# A minibinder on the strand edge of nicotinamide-nucleotide amidase

On the surface of nicotinamide-nucleotide amidase from Actinomycetes, an exposed β-strand runs beside the C-terminal helix, with hydrophobic side chains between them and charged ones around the rim. An 88-residue minibinder was modelled over this patch. The structures and effects on binding described here are computed, so they are plausible estimates rather than measurements.

Target sequence: MAQLSDENLIETIAERLAETGRTLSVAESLTCGRVASTLGSGPDTKTWLRGGVVAYQTEVKQRVLGVTPGPVVSARCAEELAVGVARLLESDISIATTGAGGPGPEEGEPEGTVFLGWSVDGVVGSERHDFDGEPAEILDQTVRQVLERLERLLRAT

Starting binder: MSESDEALFALNIDVRVDKLSEKIKERLMEALEALFEIAKEKSLEKAKEKAEKILEKLKEEGKDLDFSVEVSEEGDAIRISITIKKKN

Folding the sequences together gives this model.
Amino acid sequence: MAQLSDENLIETIAERLAETGRTLSVAESLTCGRVASTLGSGPDTKTWLRGGVVAYQTEVKQRVLGVTPGPVVSARCAEELAVGVARLLESDISIATTGAGGPGPEEGEPEGTVFLGWSVDGVVGSERHDFDGEPAEILDQTVRQVLERLERLLRAT
Amino acid sequence: MSESDEALFALNIDVRVDKLSEKIKERLMEALEALFEIAKEKSLEKAKEKAEKILEKLKEEGKDLDFSVEVSEEGDAIRISITIKKKN
Repeated sequence: MAQLSDENLIETIAERLAETGRTLSVAESLTCGRVASTLGSGPDTKTWLRGGVVAYQTEVKQRVLGVTPGPVVSARCAEELAVGVARLLESDISIATTGAGGPGPEEGEPEGTVFLGWSVDGVVGSERHDFDGEPAEILDQTVRQVLERLERLLRAT
Repeated sequence: MSESDEALFALNIDVRVDKLSEKIKERLMEALEALFEIAKEKSLEKAKEKAEKILEKLKEEGKDLDFSVEVSEEGDAIRISITIKKKN
């Protein structure tokens, strides 16, 4: 099928959240608020968008969202960010971003190593991507992948 | 939500290639749907059975890719990990 535009994905996400009466929260590291801003451009956000937390530094991830000690460029951190923000903001669904957005590597991972984490009705998941490009392109791809993951999670549940 | 607020099921998808074909993306979507159903049953045996079927279907669609699917237990949770990378 044809690939949906970002605007179409946002509209689909909003429609499905409204249909199911479910709420969404986000936790962001490398994307630094861009996921929340992108989702906030959609329709009817007061009905489904609980908010988000920008947990940029490791200490903030640990203190605010309950991330356990260890690497932050990792599946575990992404999963814990998602669980933490869903609990903190009391949302049914959450999604989180962490990774090496560049320039240069982070924690020995090359720039472009990005993890998404998510929690949907108590089922937790994560995905790793190795994105190419400059830091701005890495962030663009990360936000796009968040939209795609949300749409598919909502369709699968 | 009267039953449980804790995650009893974890899914990890590790994509080590730039681009996935639309057919592989569709198979992954089917796998995601099946895995949410398995999570409701909380059965390691059913998770392993589904993981083997998922792996078989992915291999049919991506001959130039290596796929692995692993099922493990982490505490009280069942973890399913799918890794997709180029063949050597």

In the starting design, Phe9, Leu11, Ile13 and Val15 of the binder's first strand made backbone hydrogen bonds along the target's Val124, Ser126 and Arg128. The binder's first helix laid Leu32 and Phe36 against the target's Trp118, Leu153 and Ala156. Every substitution below was in the binder, and each variant was built from and compared with the best design so far.

## The paired strand and the helix beside it

Asp14→Asn in the strand and Glu33→Val in the helix were together computed to be strongly unfavorable. Asp14 had rested against the target's Arg128, and Glu33 against its Ala156. Both substitutions removed a negative charge, but the variant could not be placed reliably on the target, leaving no new contacts to explain the result.

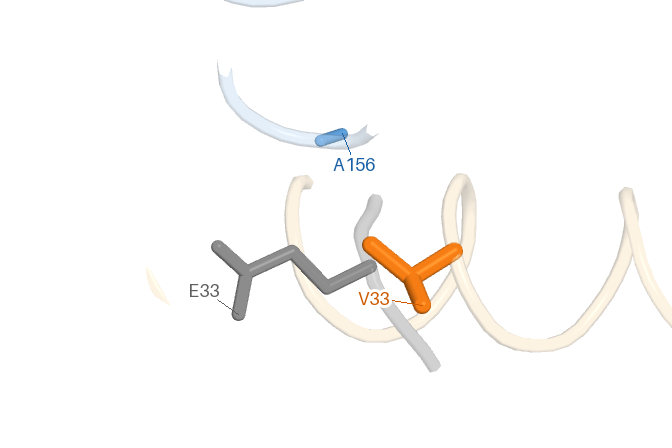
Glu33→Val near the target's Ala156, with the old side chain in gray, the new one in orange and target residues in blue. These views use one predicted model apiece and draw its polar contacts as dashes; a bond that most other predictions lack is treated as absent in the text.

Glu6→Arg, in the loop before the strand, came with Leu32→Phe in the helix, and the calculation strongly disfavored them. Glu6 had only grazed the target's Gly122, whereas Leu32 had sat on the hydrophobic patch. A bulky ring may fit poorly there, but no dependable binding geometry emerged to test that idea.

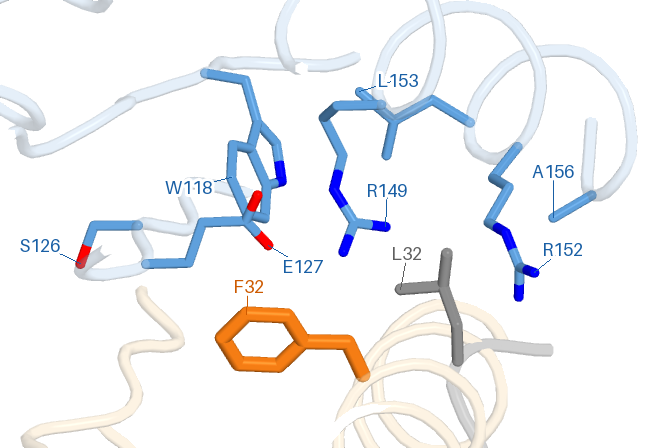
Leu32→Phe among the target's Trp118, Leu153 and Ala156.

Val15→Leu with Met29→Ile was also computed to be highly unfavorable. Val15, at the strand's end, had touched the target's His129, while the helix residue Met29 had lain across the target's Arg152, Arg155 and Ala156. These substitutions changed shape while staying hydrophobic, yet the binder's placement became uncertain. The starting design remained the best so far.

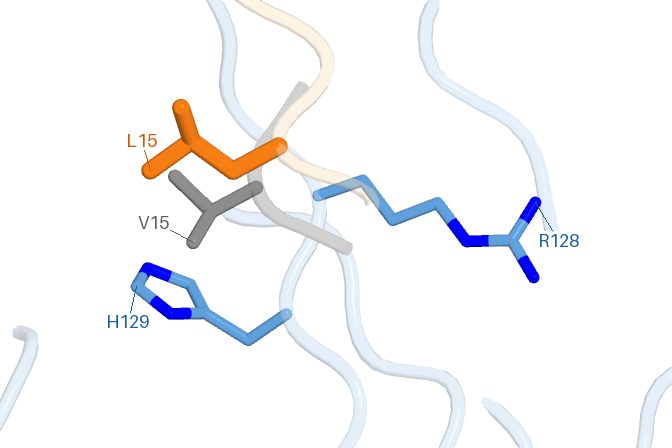
Val15→Leu beside the target's Arg128 and His129.

The neighboring strand substitutions Phe9→Ala and Ala10→Tyr were favored by the calculation and carried forward. Ala9 kept both the contact with the target's Val123 and the backbone bond to its Val124, so neither required the ring. Tyr10 packed against that same Val124, which Ala10 had hardly reached, and the binder's Leu8 gained packing and a backbone bond with the target's Gly122. The pair may have extended the strand pairing, though their contributions were not separated.

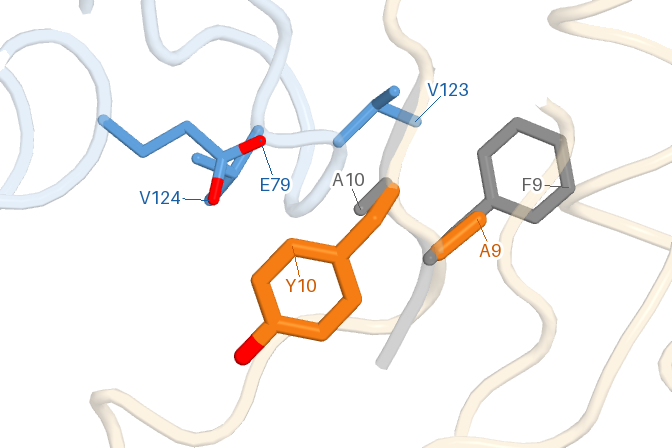
Phe9→Ala and Ala10→Tyr with the target's Glu79, Val123 and Val124.

Val15→Ile with Met29→Asp was computed to be favorable, and both were kept. Ile15 preserved the backbone bond to the target's Arg128. Where Met29 had simply leaned on the target's Arg152, Asp29 also formed salt bridges to it and to nearby Arg155. The binder's Glu22 paired with Arg152 too, although Phe36 lost the target's Leu153. Matching this basic patch with negative charge is a plausible reason for the gain.

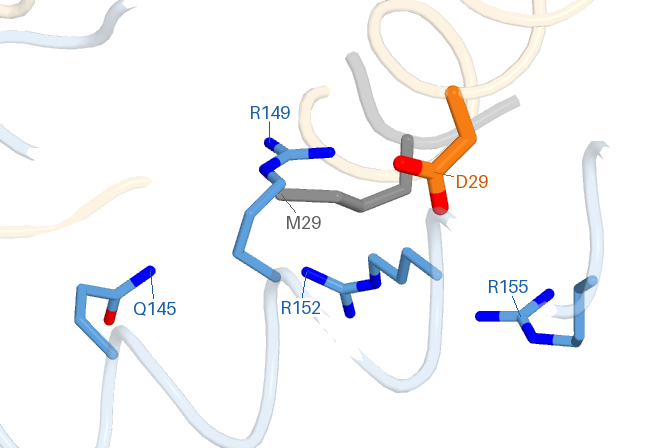
Met29→Asp facing the target's Arg149, Arg152 and Arg155.

## Charged residues flanking the strand

Asp18→Lys, in the loop after the strand, was computed to be about neutral and was not kept. Asp18 had sat near the like-charged Asp132 of the target. Lysine made a salt bridge with that residue and touched the target's Asp130, but the binder's Asp29 lost its bridge to the target's Arg155, perhaps offsetting the benefit.

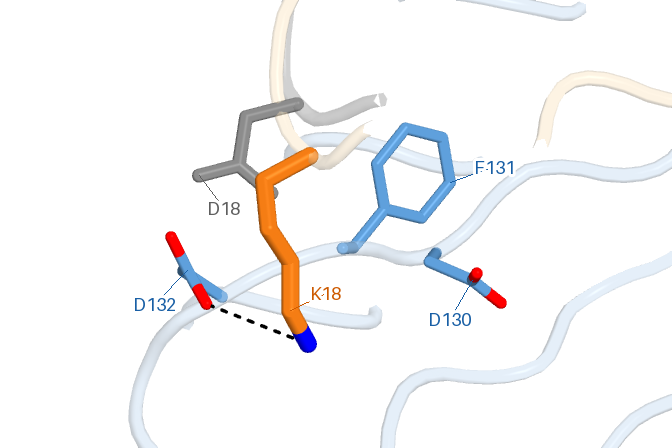
Asp18→Lys near the target's Asp130 and Asp132.

Tyr10→Arg with Arg16→Lys was disfavored by the calculation. Tyr10 had covered the target's Glu79 and Val124, and arginine traded that packing for a salt bridge to Glu79. In the loop, Lys16 stopped packing against the target's Arg128 but left a positive charge beside it. The bridge from Asp29 to the target's Arg155 also disappeared. The new charge pair apparently did not repay these losses.

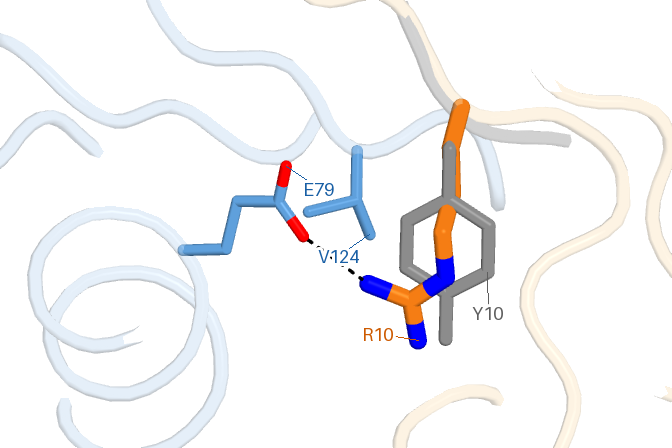
Tyr10→Arg beside the target's Glu79 and Val124.

## Packing along the strand and helix

Ala9→Phe with Asp29→Ile was computed to be very unfavorable. Phe9 touched the target's Val123 and added a backbone bond to its Gly122. Ile29 still met the target's Arg152 but could not form salt bridges, and the binder's Glu22 lost its own bridge there. Since position 9 gained contacts, the missing charge pairs seem the likelier cause, though the binder's Leu35 also left Val123.

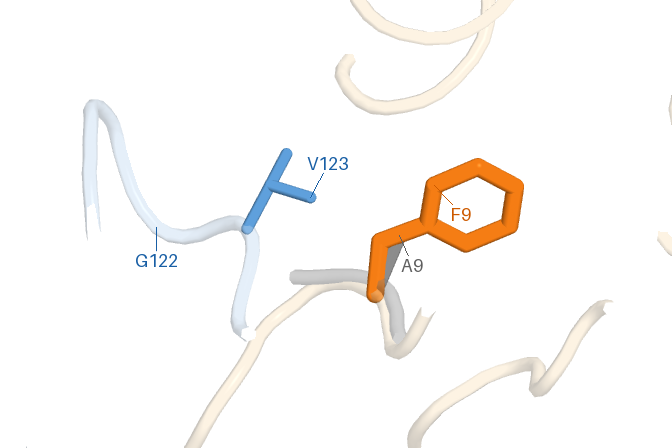
Ala9→Phe next to the target's Gly122 and Val123.

Asn12→Val and Leu32→Val together were heavily disfavored. On the strand, Asn12 had hydrogen-bonded to the target's Glu79 and Ser126, which a valine side chain cannot do. The shorter Val32 made no lasting contact with the hydrophobic patch, and the binder shifted on the target. Either loss could have loosened the fit.

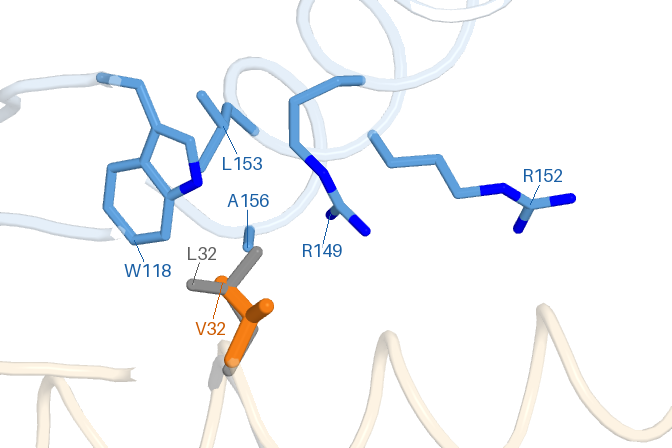
Leu32→Val with the target's Trp118, Leu153 and Ala156.

For Tyr10→Lys with Ile13→Trp, both in the strand, the computed effect was strongly unfavorable. Lys10 gave up the tyrosine's packing without finding a stable partner. Trp13 kept the backbone bond to the target's Ser126 but lost the one to Arg128, along with isoleucine's contact with Glu127. The large ring may have disturbed the strand pairing, even though the binder's Phe36 gained hydrophobic contacts elsewhere.

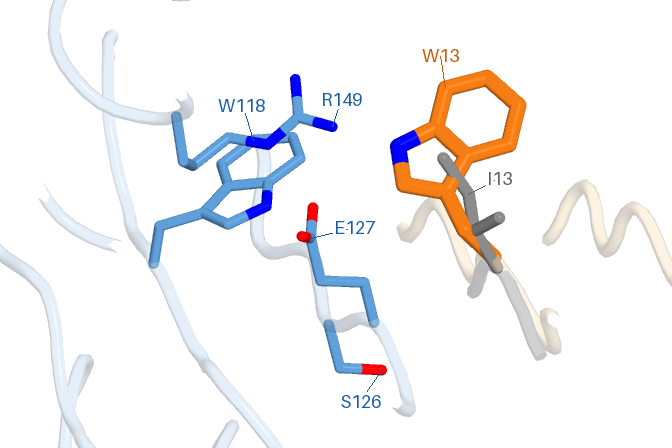
Ile13→Trp among the target's Trp118, Ser126, Glu127 and Arg149.

Arg16→Asn with Leu32→Phe was sharply disfavored by the calculation. Asn16 removed the like charge near the target's Arg128, but also the packing against it. Phe32 retained leucine's partners and reached the target's Arg149, while the binder's Glu22 and Lys25 lost their salt bridges. The ring may have displaced the helix, consistent with the earlier Phe32 variant, but it was never tried alone.

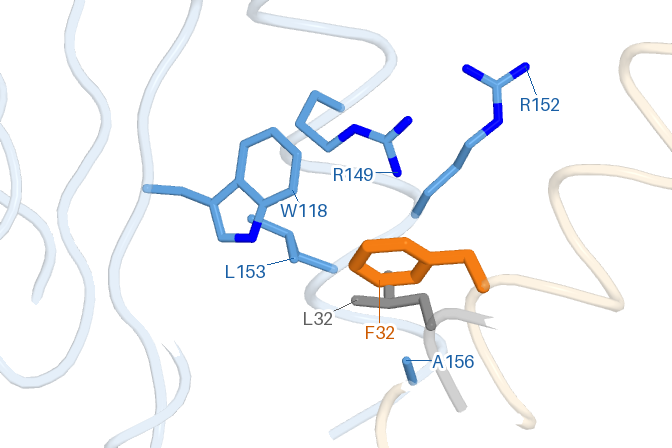
Leu32→Phe against the target's Trp118, Arg149, Leu153 and Ala156.

## The polar end of the interface

Lys25→Glu in the helix and Glu74→Lys in the second strand made little computed difference and were not kept. Lys25 had paired with the target's Glu148, whereas Glu25 paired with its Arg149 and Arg152, suggesting that this mixed surface can accommodate either charge. Glu74 had only brushed the target's Arg76, and Lys74 had no consistent contact.

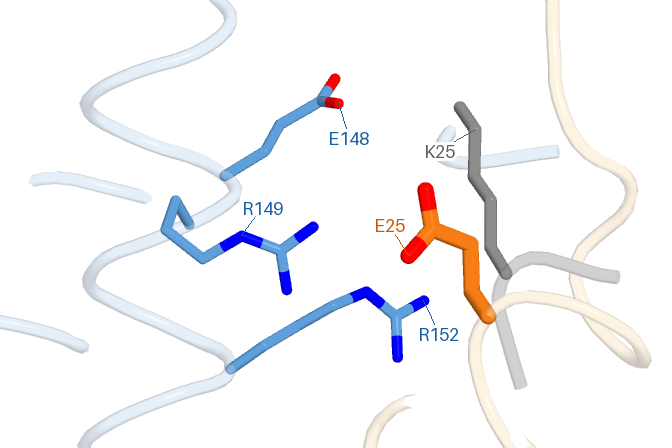
Lys25→Glu near the target's Glu148, Arg149 and Arg152.

Ile15→Gly alone was computed to be highly unfavorable. The backbone bond to the target's Arg128 vanished, as did the packing of the binder's Arg16 against that residue. Glycine has the atoms to make this bond, but its flexibility probably let the strand's end fray, whereas a β-branched side chain encourages an extended backbone.

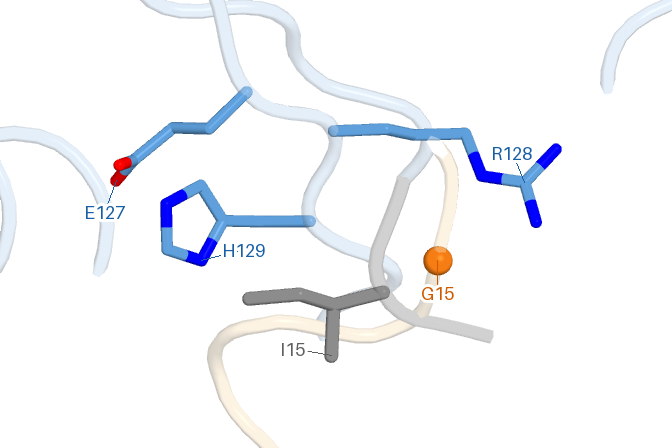
Ile15→Gly alongside the target's Glu127, Arg128 and His129.

Asp18→His was neither favored nor disfavored, so aspartate stayed. Histidine replaced the like-charge approach to the target's Asp132 with hydrogen bonds to that residue and to the backbone of Asp130. The binder's helix gained some packing at Leu32 and Phe36 but lost the salt bridges of Glu22 and Lys25. As with lysine here, local gains came with losses elsewhere.

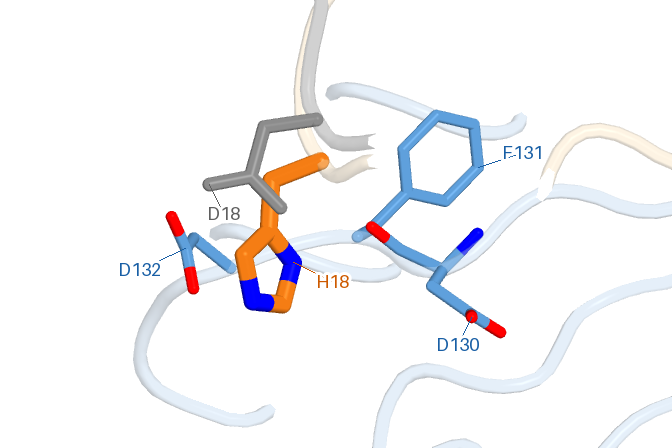
Asp18→His beside the target's Asp130 and Asp132.

## The edges of the hydrophobic surface

Leu35→Ala, in the helix, was favored by the calculation and carried forward. Leucine had rested on the target's Val123, which alanine scarcely reached. The binder's Ala9 gained a backbone bond to the target's Gly122, while Ile13 and Glu33 of the binder lost some packing. A smaller side chain might have let the strand settle, but the contacts do not clearly explain the gain.

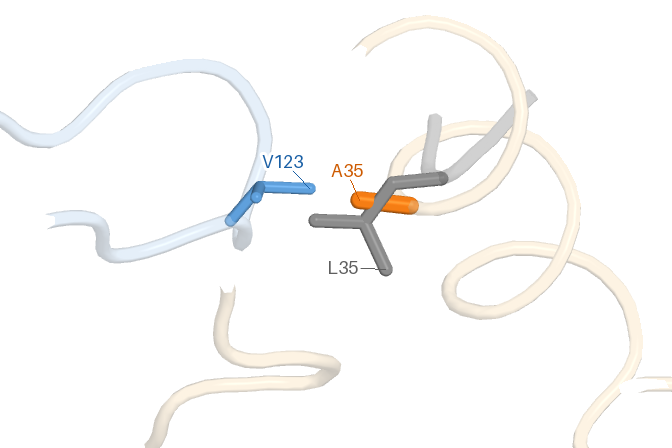
Leu35→Ala next to the target's Val123.

Ile15→Val was computed to be roughly neutral, and isoleucine was retained. Valine held the same backbone bond to the target's Arg128 and also touched its His129. Either β-branched residue seemed to serve, which suggests that Asp29 supplied most of the earlier gain it shared with Ile15.

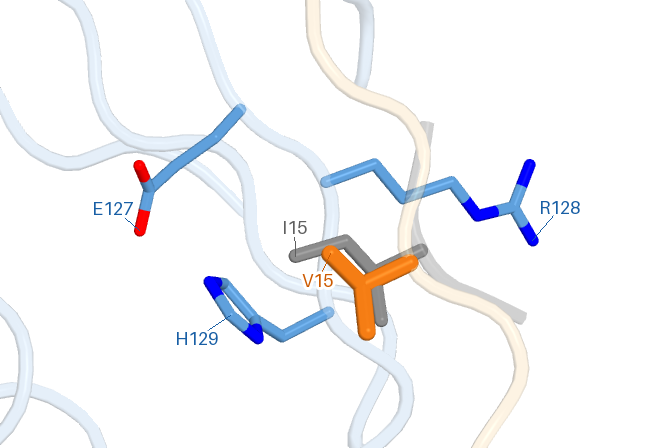
Ile15→Val with the target's Glu127, Arg128 and His129.

Ala7→Glu in the loop and Phe36→Leu in the helix left the computed outcome about unchanged and were not kept. Glu7 maintained contact with the target's Val124, reached its Val83 and formed a salt bridge to its Arg87. Leu36 held the target's Val123 and Thr157 but gave up Val120, Asp121 and Ala156. The substitutions may have cancelled out, or each may have mattered little.

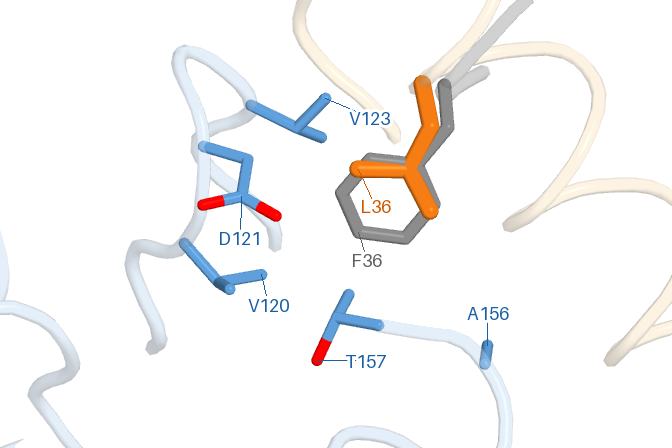
Phe36→Leu among the target's Val120, Val123, Ala156 and Thr157.

## What this surface wants from a binder

The best design overall carried Phe9→Ala, Ala10→Tyr, Val15→Ile, Met29→Asp and Leu35→Ala. It was computed to be far more favorable than the start, with a confidently predicted interface.

Final binder: MSESDEALAYLNIDIRVDKLSEKIKERLDEALEAAFEIAKEKSLEKAKEKAEKILEKLKEEGKDLDFSVEVSEEGDAIRISITIKKKN

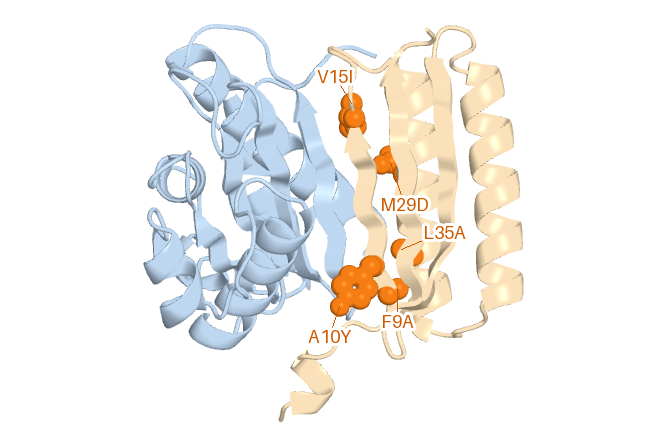
The final complex, with the target in pale blue, the binder in pale orange and side chains that differ from the start as orange spheres.

The predictions favor a binder strand whose backbone, from position 8 to 15, pairs with the target from Gly122 to Arg128. That strand did best with a small Ala9 beside an aromatic Tyr10, a hydrogen-bonding Asn12, Ile13, and isoleucine or valine at 15.

On the binder's helix, they favor leucine at 32 against the target's Trp118, Leu153 and Ala156, aspartate at 29 and glutamate at 22 facing its Arg152, and a small alanine at 35. Position 36 packed as either phenylalanine or leucine, and positions 18 and 25 tolerated either charge.

The clearest thing to avoid is glycine at 15. Variants with larger or smaller residues at 32, isoleucine at 29, leucine at 15, tryptophan at 13, valine at 12 or a positive charge at 10 were also disfavored, although each carried a second substitution. New salt bridges at the rim did not reliably improve predicted binding, so preserving the strand pairing and the fit of the helix comes first.